Scientist: The target is a type II toxin-antitoxin system RelE/ParE family toxin, with this sequence: MATVLLHPDVEKKLENLPNDIEDRIRSKLKEAGKNPDRHLKPLKGRDEYSLRIGKRRAIIYWNDQQDELRVLEIDTRDTVYQ

The starting binder is a nanobody: QVQLVESGGALVQPGGSLRLSCAASGFTSSDSPRRWYRQAPGKEREWVAGISDDGILKSYEDSVEGRFTISRDDARNTVYLQMNSLKPEDTAVYYCAARLKVGPYSGYLYWGQGTQVTVSS

Folding the sequences together gives this model.
């Protein structure tokens, strides 16, 4: 089980979303913290992972040594990947 | 009714440590997200750290990240802020807040009375 650390910019984005969407995203982030191997997909050519949240994606740096997932970015629009 | 009581504020030397506590009562559920804010003299209240209801999601303001740690103790219905490597600019009244969501977007923040932290030689 890993702690999920949200970048301040991500936290602000989530707080500005409708509550039901915010709750779904936060719930998925918690699931990823509980089981990173199950949810995270490595990004090609980068030292980061992606997490699919419906049609959205989060960019995550996984510090395996400290059991931390750092959420660097999140796409809060209905676009799958940038 | 919801009640939040902060404690642990003190005068401490630069480089020192303090642990603040935020005890909650009157919740119908102990699973509300909690936040710490602070307000220095002459400045607006600023967000410091947050923790989710189950403790898995955490977030920190940039200037405290790596020095402050937020945690929770479900048995005591209490949230903590461990503050290490304290600096004079950390001097402020620290407030605990709980977010209660009402309606589709907004929520209310319930506030404690605050606890004074002073970092000075």
């Amino acid at each position: 089980m890993a702690t999920v650390l949200l970048h301040p910019d991500v936290e602000k984005k989530l707080e500005n979303l409708p509550n039901d969407i915010e709750d779904r995203i936060r719930s998925k982030l918690k699931e990823a913290g509980k089981n990173p191997d199950r949810h995270l997909k490595p990004l090609k050519g980068r030292d980061e992972y992606s997490l699919r949240i419906g049609k959205r994606r989060a960019i995550i740096y996984w510090n395996d040594q400290q059991d931390e997932l750092r959420v660097l970015e999140i796409d809060t629009r209905d676009t799958v990947y940038q | 009714q919801v009640q939040l009581v902060e404690s642990g504020g003190a005068l401490v030397q630069p480089g020192g440590s303090l642990r603040l506590s935020c005890a909650a009562s009157g919740f119908t559920s102990s699973d509300s997200p909690r936040r710490w804010y602070r307000q220095a003299p002459g400045k607006e209240r600023e967000w410091v750290a947050g923790i989710s209801d189950d403790g898995i999601l955490k977030s920190y303001e940039d200037s405290v990240e790596g020095r402050f740690t937020i945690s929770r103790d479900d048995a005591r219905n209490t949230v903590y802020l461990q503050m290490n490597s304290l600096k004079p600019e950390d001097t402020a009244v620290y407030y605990c807040a709980a977010r209660l969501k009402v309606g589709p977007y907004s929520g209310y923040l319930y506030w404690g009375q605050g606890t004074q932290v002073t970092v000075s030689s």

How does it sit on the toxin?

Colleague: Every structure and binding outcome here is computed, and none is measured. Numbering is sequential along each chain, not by an antibody scheme.

In the binder's CDR2 loop, I56 and K58 pair backbone to backbone with a target strand at V4 and L6, while L57 lies between that strand and a helix. Nearby, binder D53 and D54 meet target K30. CDR1 reaches target E15, and CDR3 covers target P18, N19, E22 and D23. This is our first working design.

Scientist: The first round is R35Y, in CDR1. The arginine rests against target E15 and forms a salt bridge with it. Is that worth changing?

Colleague: Probably not; binding is predicted to fall steeply. The variant has no reliable pose, so its contacts are unknown, but a neutral tyrosine presumably cannot replace the charge pairing.

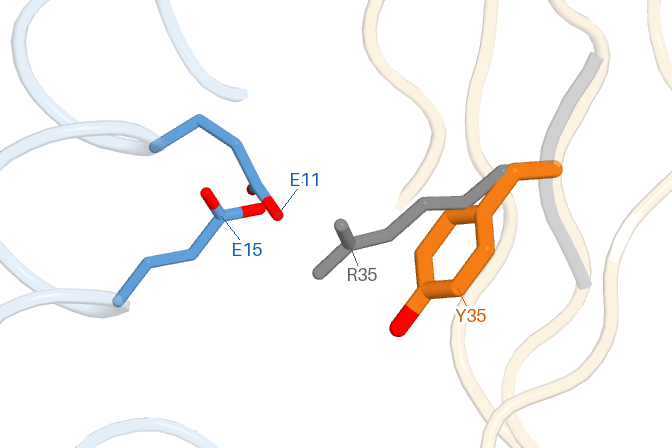
R35Y overlaid on the earlier pose, with the old side chain gray, the new one orange, and target E11 and E15 blue. In every panel, a dashed line is a polar contact in that particular model; the text counts only contacts that most of the models share.

Scientist: Binder L57 nestles among target V4, L6, R26, L29 and K30. What consequence does L57F have?

Colleague: Predicted binding becomes much weaker, with no dependable placement. Phenylalanine is still hydrophobic, so the likely trouble is fitting a broad, rigid ring into a space that suits leucine.

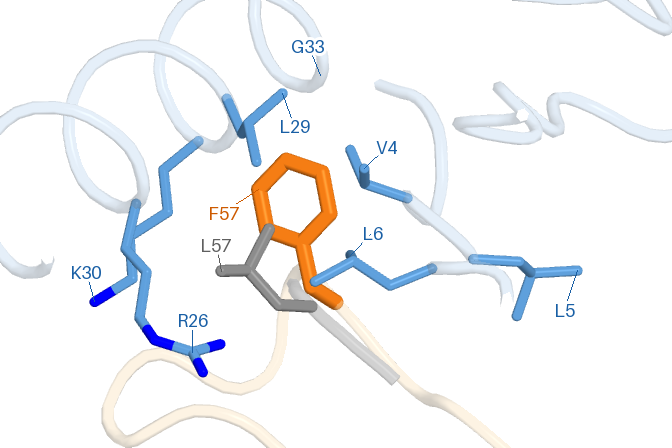
L57F overlaid on the earlier pose, among target V4, L6, R26, L29 and K30.

Scientist: Binder D53 pairs with target K30, S59 touches target L6 and E11, and P104 hydrogen-bonds through its backbone to target N19. After D53Q+S59K+P104Q, does binding go down?

Colleague: Yes, it is predicted to drop sharply, and the pose is uncertain. A lost charge, crowding at position 59 or a looser CDR3 could each contribute, but this round cannot separate them.

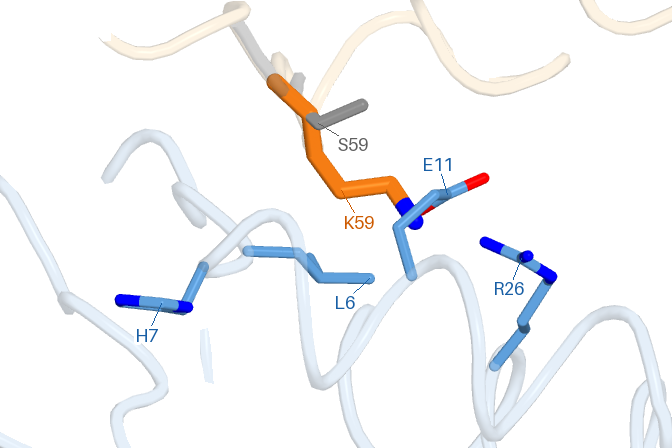
S59K overlaid on the earlier pose, near target L6, H7, E11 and R26.

Scientist: Back to binder R35 and its salt bridge with target E15. Would R35N strengthen the grip?

Colleague: No, the modelled grip weakens greatly, and no convincing pose emerges. Neither a small amide nor a large aromatic stands in for arginine, which suggests that its charge and reach matter.

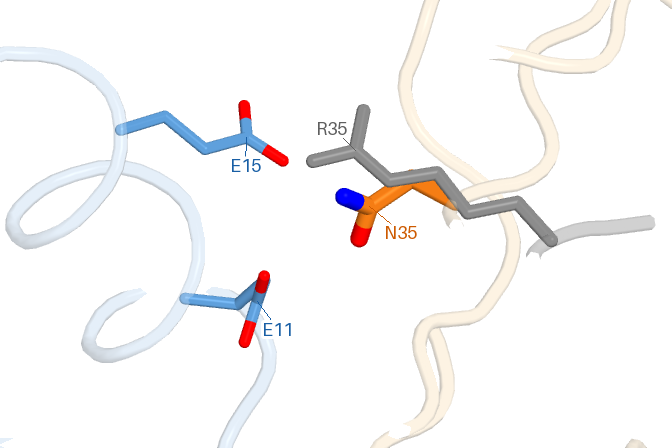
R35N with target E11 and E15.

Scientist: I'm thinking about S59H, where the binder's serine sits against target L6 and E11. Worth it?

Colleague: Probably not; a large loss of binding is predicted. There is no trustworthy pose to inspect, but the ring may be too bulky so close to the paired strands.

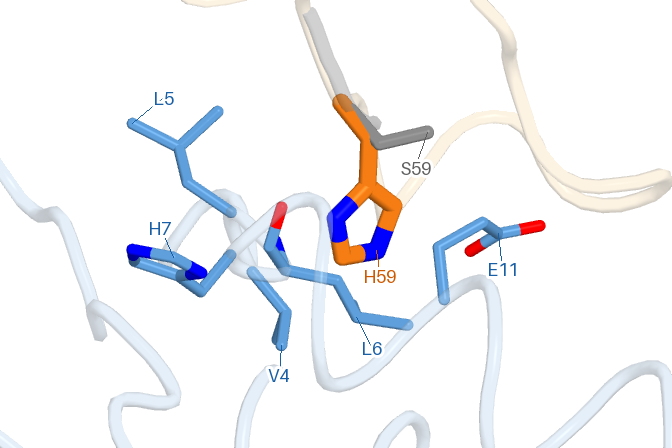
S59H overlaid on the earlier pose, beside target L6, H7 and E11.

Scientist: What does D53S do on its own, given that the binder's aspartate forms a salt bridge with target K30?

Colleague: Computed binding becomes far weaker, leaving the placement unresolved. Serine can hydrogen-bond but carries no charge, so the attraction to the lysine probably matters.

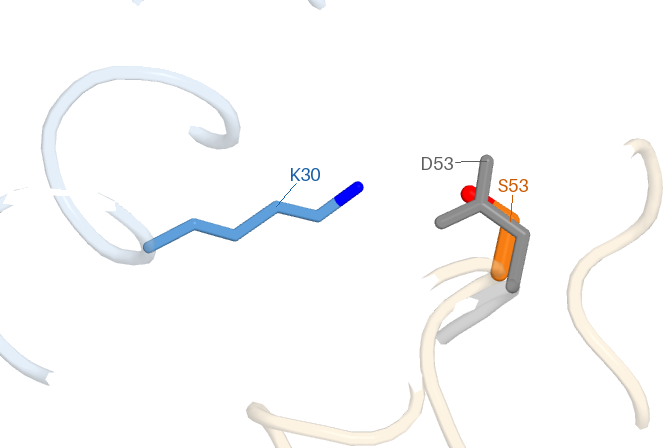
D53S overlaid on the earlier pose, with target K30.

Scientist: Its neighbour D54 both leans on target K30 and pairs with its charge. Does binding fall with D54S?

Colleague: Yes, heavily in the prediction, again without a settled pose. The two aspartates apparently cannot cover for each other, so the working design keeps both.

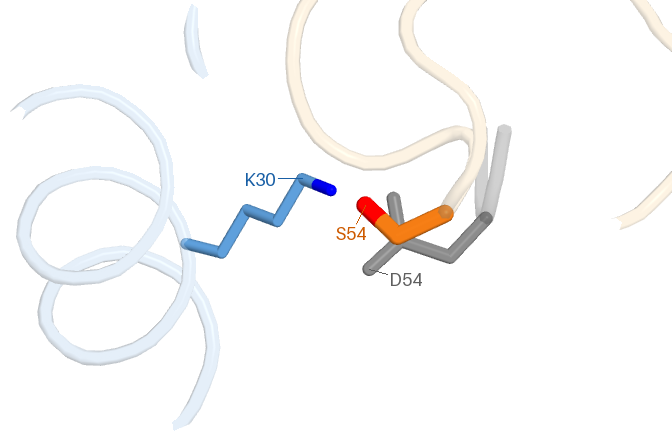
D54S overlaid on the earlier pose, with target K30.

Scientist: Would S59Q tighten the hold where the binder's serine meets target L6 and E11?

Colleague: No, the predicted hold is much weaker, and the contacts cannot be read reliably. Flexible, polar glutamine fares as poorly as histidine, which points to limited room here.

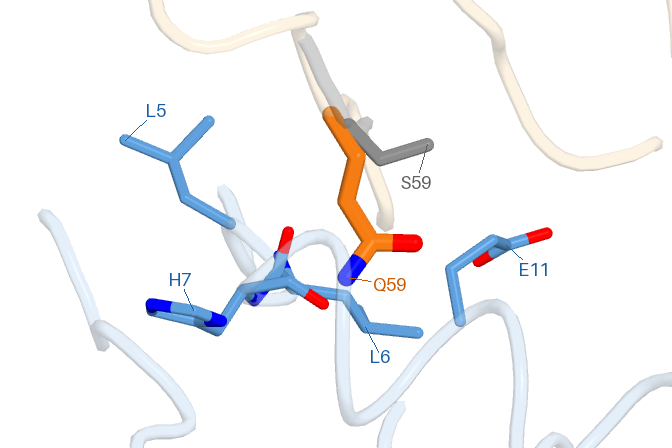
S59Q overlaid on the earlier pose, near target L5, L6, H7 and E11.

Scientist: In CDR3, G107 has no consistent contact with the target. Is G107K worth making?

Colleague: Probably, yes. A gain in binding is predicted. The lysine forms a salt bridge with target E22, lies against N19 and hydrogen-bonds to the target backbone at E15 and L17. Its long side chain seems to deliver a positive charge to oxygens that glycine cannot reach. G107K joins the working design.

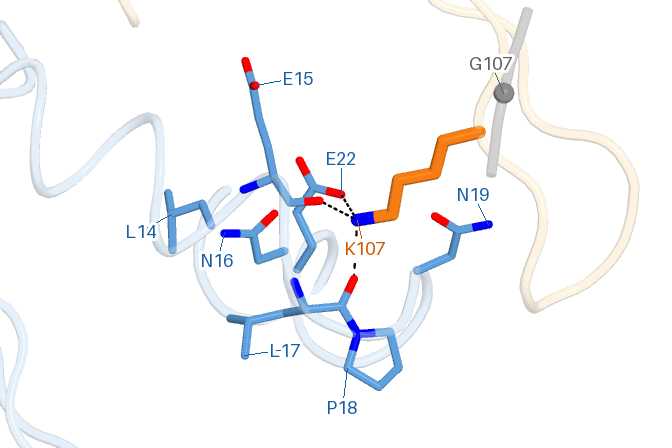
G107K with target E15, L17, N19 and E22.

Scientist: With that in place, what follows from S52T? This CDR2 serine only grazes target K30.

Colleague: Binding is predicted to become much weaker. Threonine actually makes fuller contact with K30, so the contacts alone don't explain it. Perhaps its extra methyl disturbs how that lysine sits among the binder's aspartates. S52 stays.

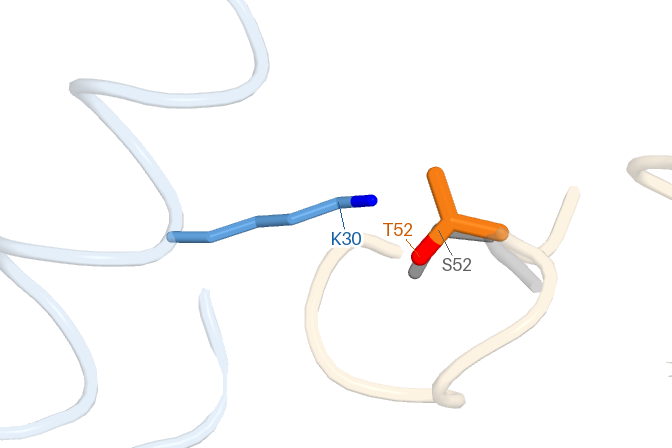
S52T beside target K30.

Scientist: Binder I56 pairs its backbone with target V4 and rests against V4, K30 and K34. Does I56H lower binding?

Colleague: Yes, the computed drop is large. Histidine keeps the backbone bond but trades that packing for contact with target M1, and binder K58 loses its contact with target T3. Isoleucine probably suits the valine and the hydrocarbon stems of the lysines better than a polar ring does.

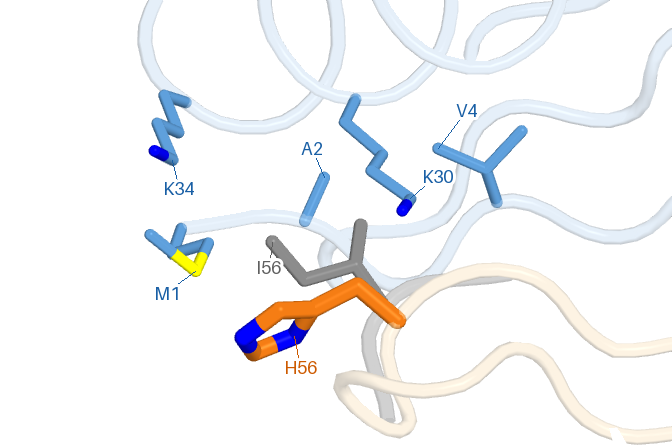
I56H with target M1, V4, K30 and K34.

Scientist: Binder K58 lies along target T3 and makes backbone hydrogen bonds with V4 and L6. Would K58N strengthen the grip?

Colleague: No, it is expected to weaken it severely, and no clear pose remains. Although those bonds use the backbone, asparagine may support the strand shape less well and offer T3 less surface.

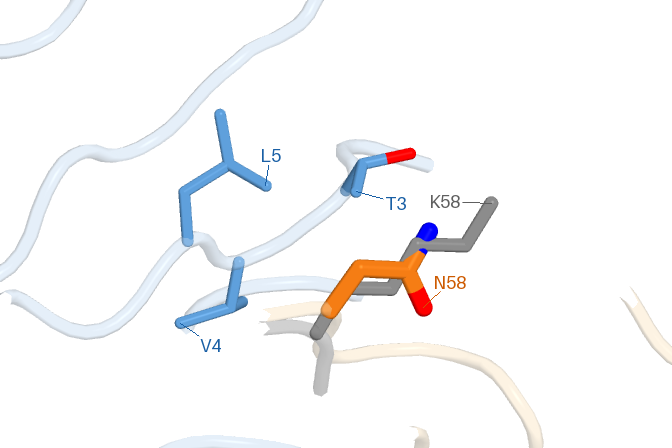
K58N overlaid on the earlier pose, along target T3, V4 and L5.

Scientist: In the working design, CDR3 residue S106 hydrogen-bonds through its backbone to target N19. Is S106G worthwhile?

Colleague: Probably, yes; predicted binding improves. Glycine keeps that bond while its surroundings shift. Binder K107 now rests on target E15 instead of N19, binder R35 stops packing against E15, and binder P104 gives up a hydrogen bond to N19. These exchanges don't clearly explain the gain, though glycine may let the loop bend with less strain. S106G is carried forward with G107K.

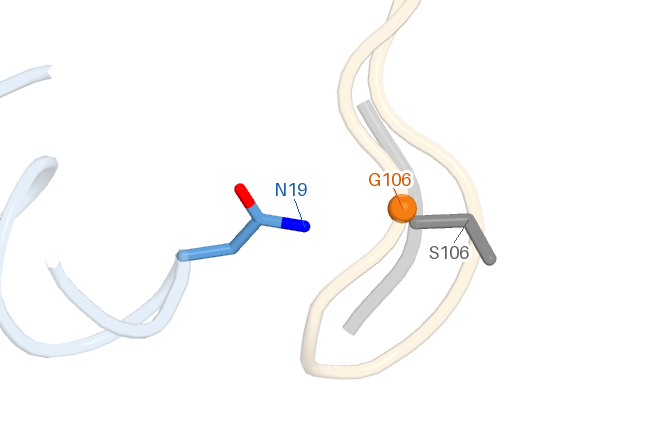
S106G beside target N19.

Scientist: What is the effect of L57Y+P104N+G106T? Binder L57 fills the pocket around target V4, L6 and L29, while P104 and G106 bond through their backbones to target N19.

Colleague: Modelled binding becomes far weaker, with no credible pose. Tyrosine may crowd the pocket, as suspected for phenylalanine, but either CDR3 substitution could also upset the loop. None is kept.

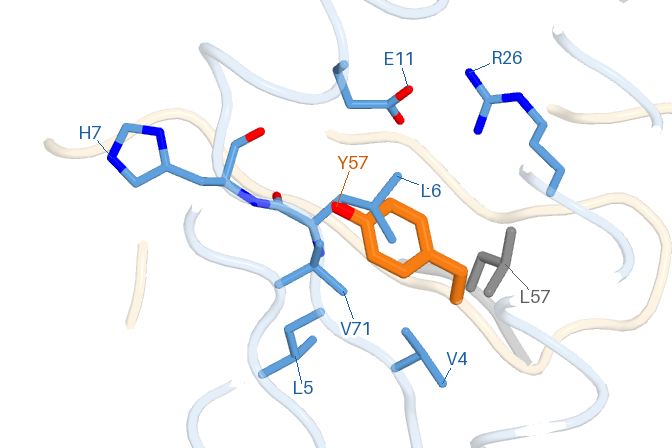
L57Y overlaid on the earlier pose, near target V4, L6, E11 and R26.

Scientist: Binder S29 and R34 in CDR1, and L100 in CDR3, make no lasting target contact. Does binding go down with S29F+R34M+L100F?

Colleague: No, it is predicted to go up instead. The new residues make no stable target contact either, so direct contacts offer no explanation. They may help shape the loops, but no single substitution can take the credit. All three enter the working design.

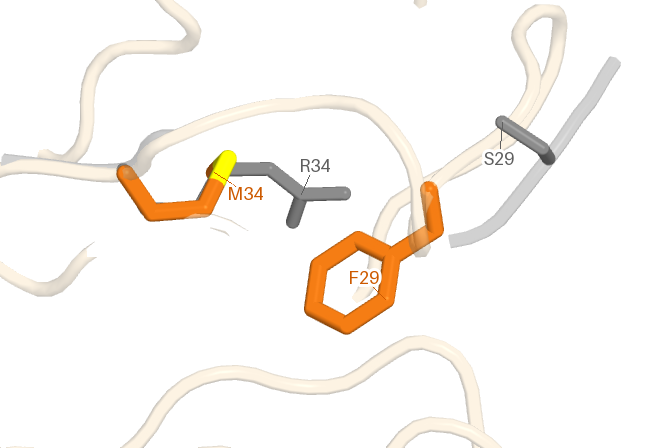
S29F and R34M, with the old binder overlaid on the new pose and no target residue close enough to draw.

Scientist: Binder K101, in CDR3, touches target N19 and forms salt bridges with E22 and D23. Would K101S strengthen binding?

Colleague: No, predicted binding stays roughly where it was. Serine loses the salt bridges and only brushes N19. Those charge pairs may add little, perhaps because binder R99 and K107 already engage target E22. The working design keeps K101.

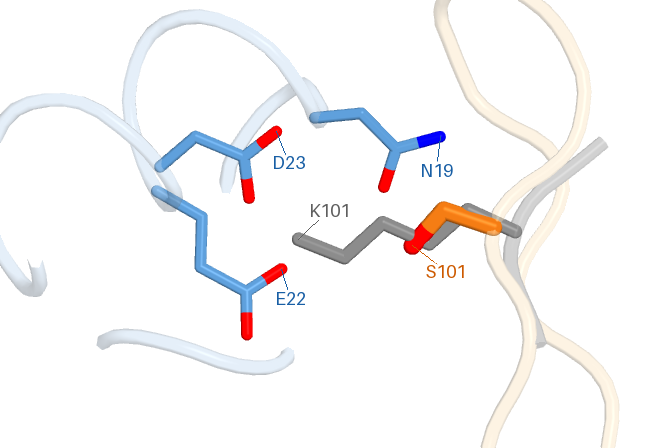
K101S with target N19, E22 and D23.

Scientist: Which design ranks highest overall?

Colleague: The one carrying S29F+R34M+L100F+S106G+G107K. Its predicted binding is far better than the start's, and its interface is modelled with confidence. Its sequence is: QVQLVESGGALVQPGGSLRLSCAASGFTFSDSPMRWYRQAPGKEREWVAGISDDGILKSYEDSVEGRFTISRDDARNTVYLQMNSLKPEDTAVYYCAARFKVGPYGKYLYWGQGTQVTVSS

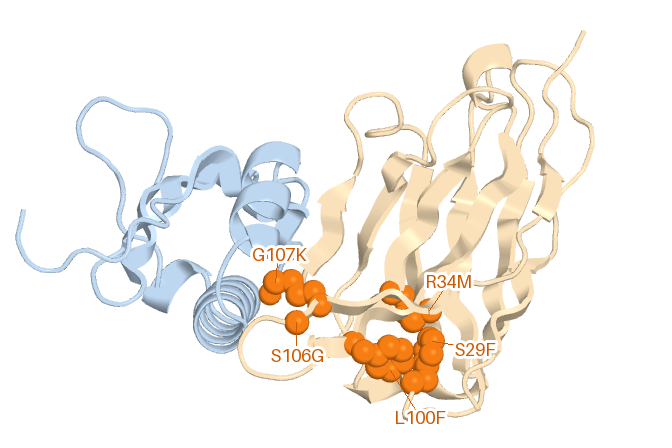
The whole final complex, with the target pale blue, the binder pale orange and the side chains that differ from the start as orange spheres.

Scientist: So what does this target want from a binder?

Colleague: The predictions favor a closely fitted CDR2 paired with the target's strand, with aliphatic I56 and L57, long K58, and small serines at 52 and 59. Around it they favor matched charges: binder D53 and D54 for target K30, and binder R35 for target E15. In CDR3, they prefer glycine at 106 and a lysine at 107 that reaches target E22 and the nearby backbone, while position 101 tolerates serine. Binder F29, M34 and F100 are favored as a group.

They argue against neutralizing binder positions 35, 53 or 54, putting a ring at 56 or 57, shortening 58 to asparagine, or adding bulk at 52 or 59.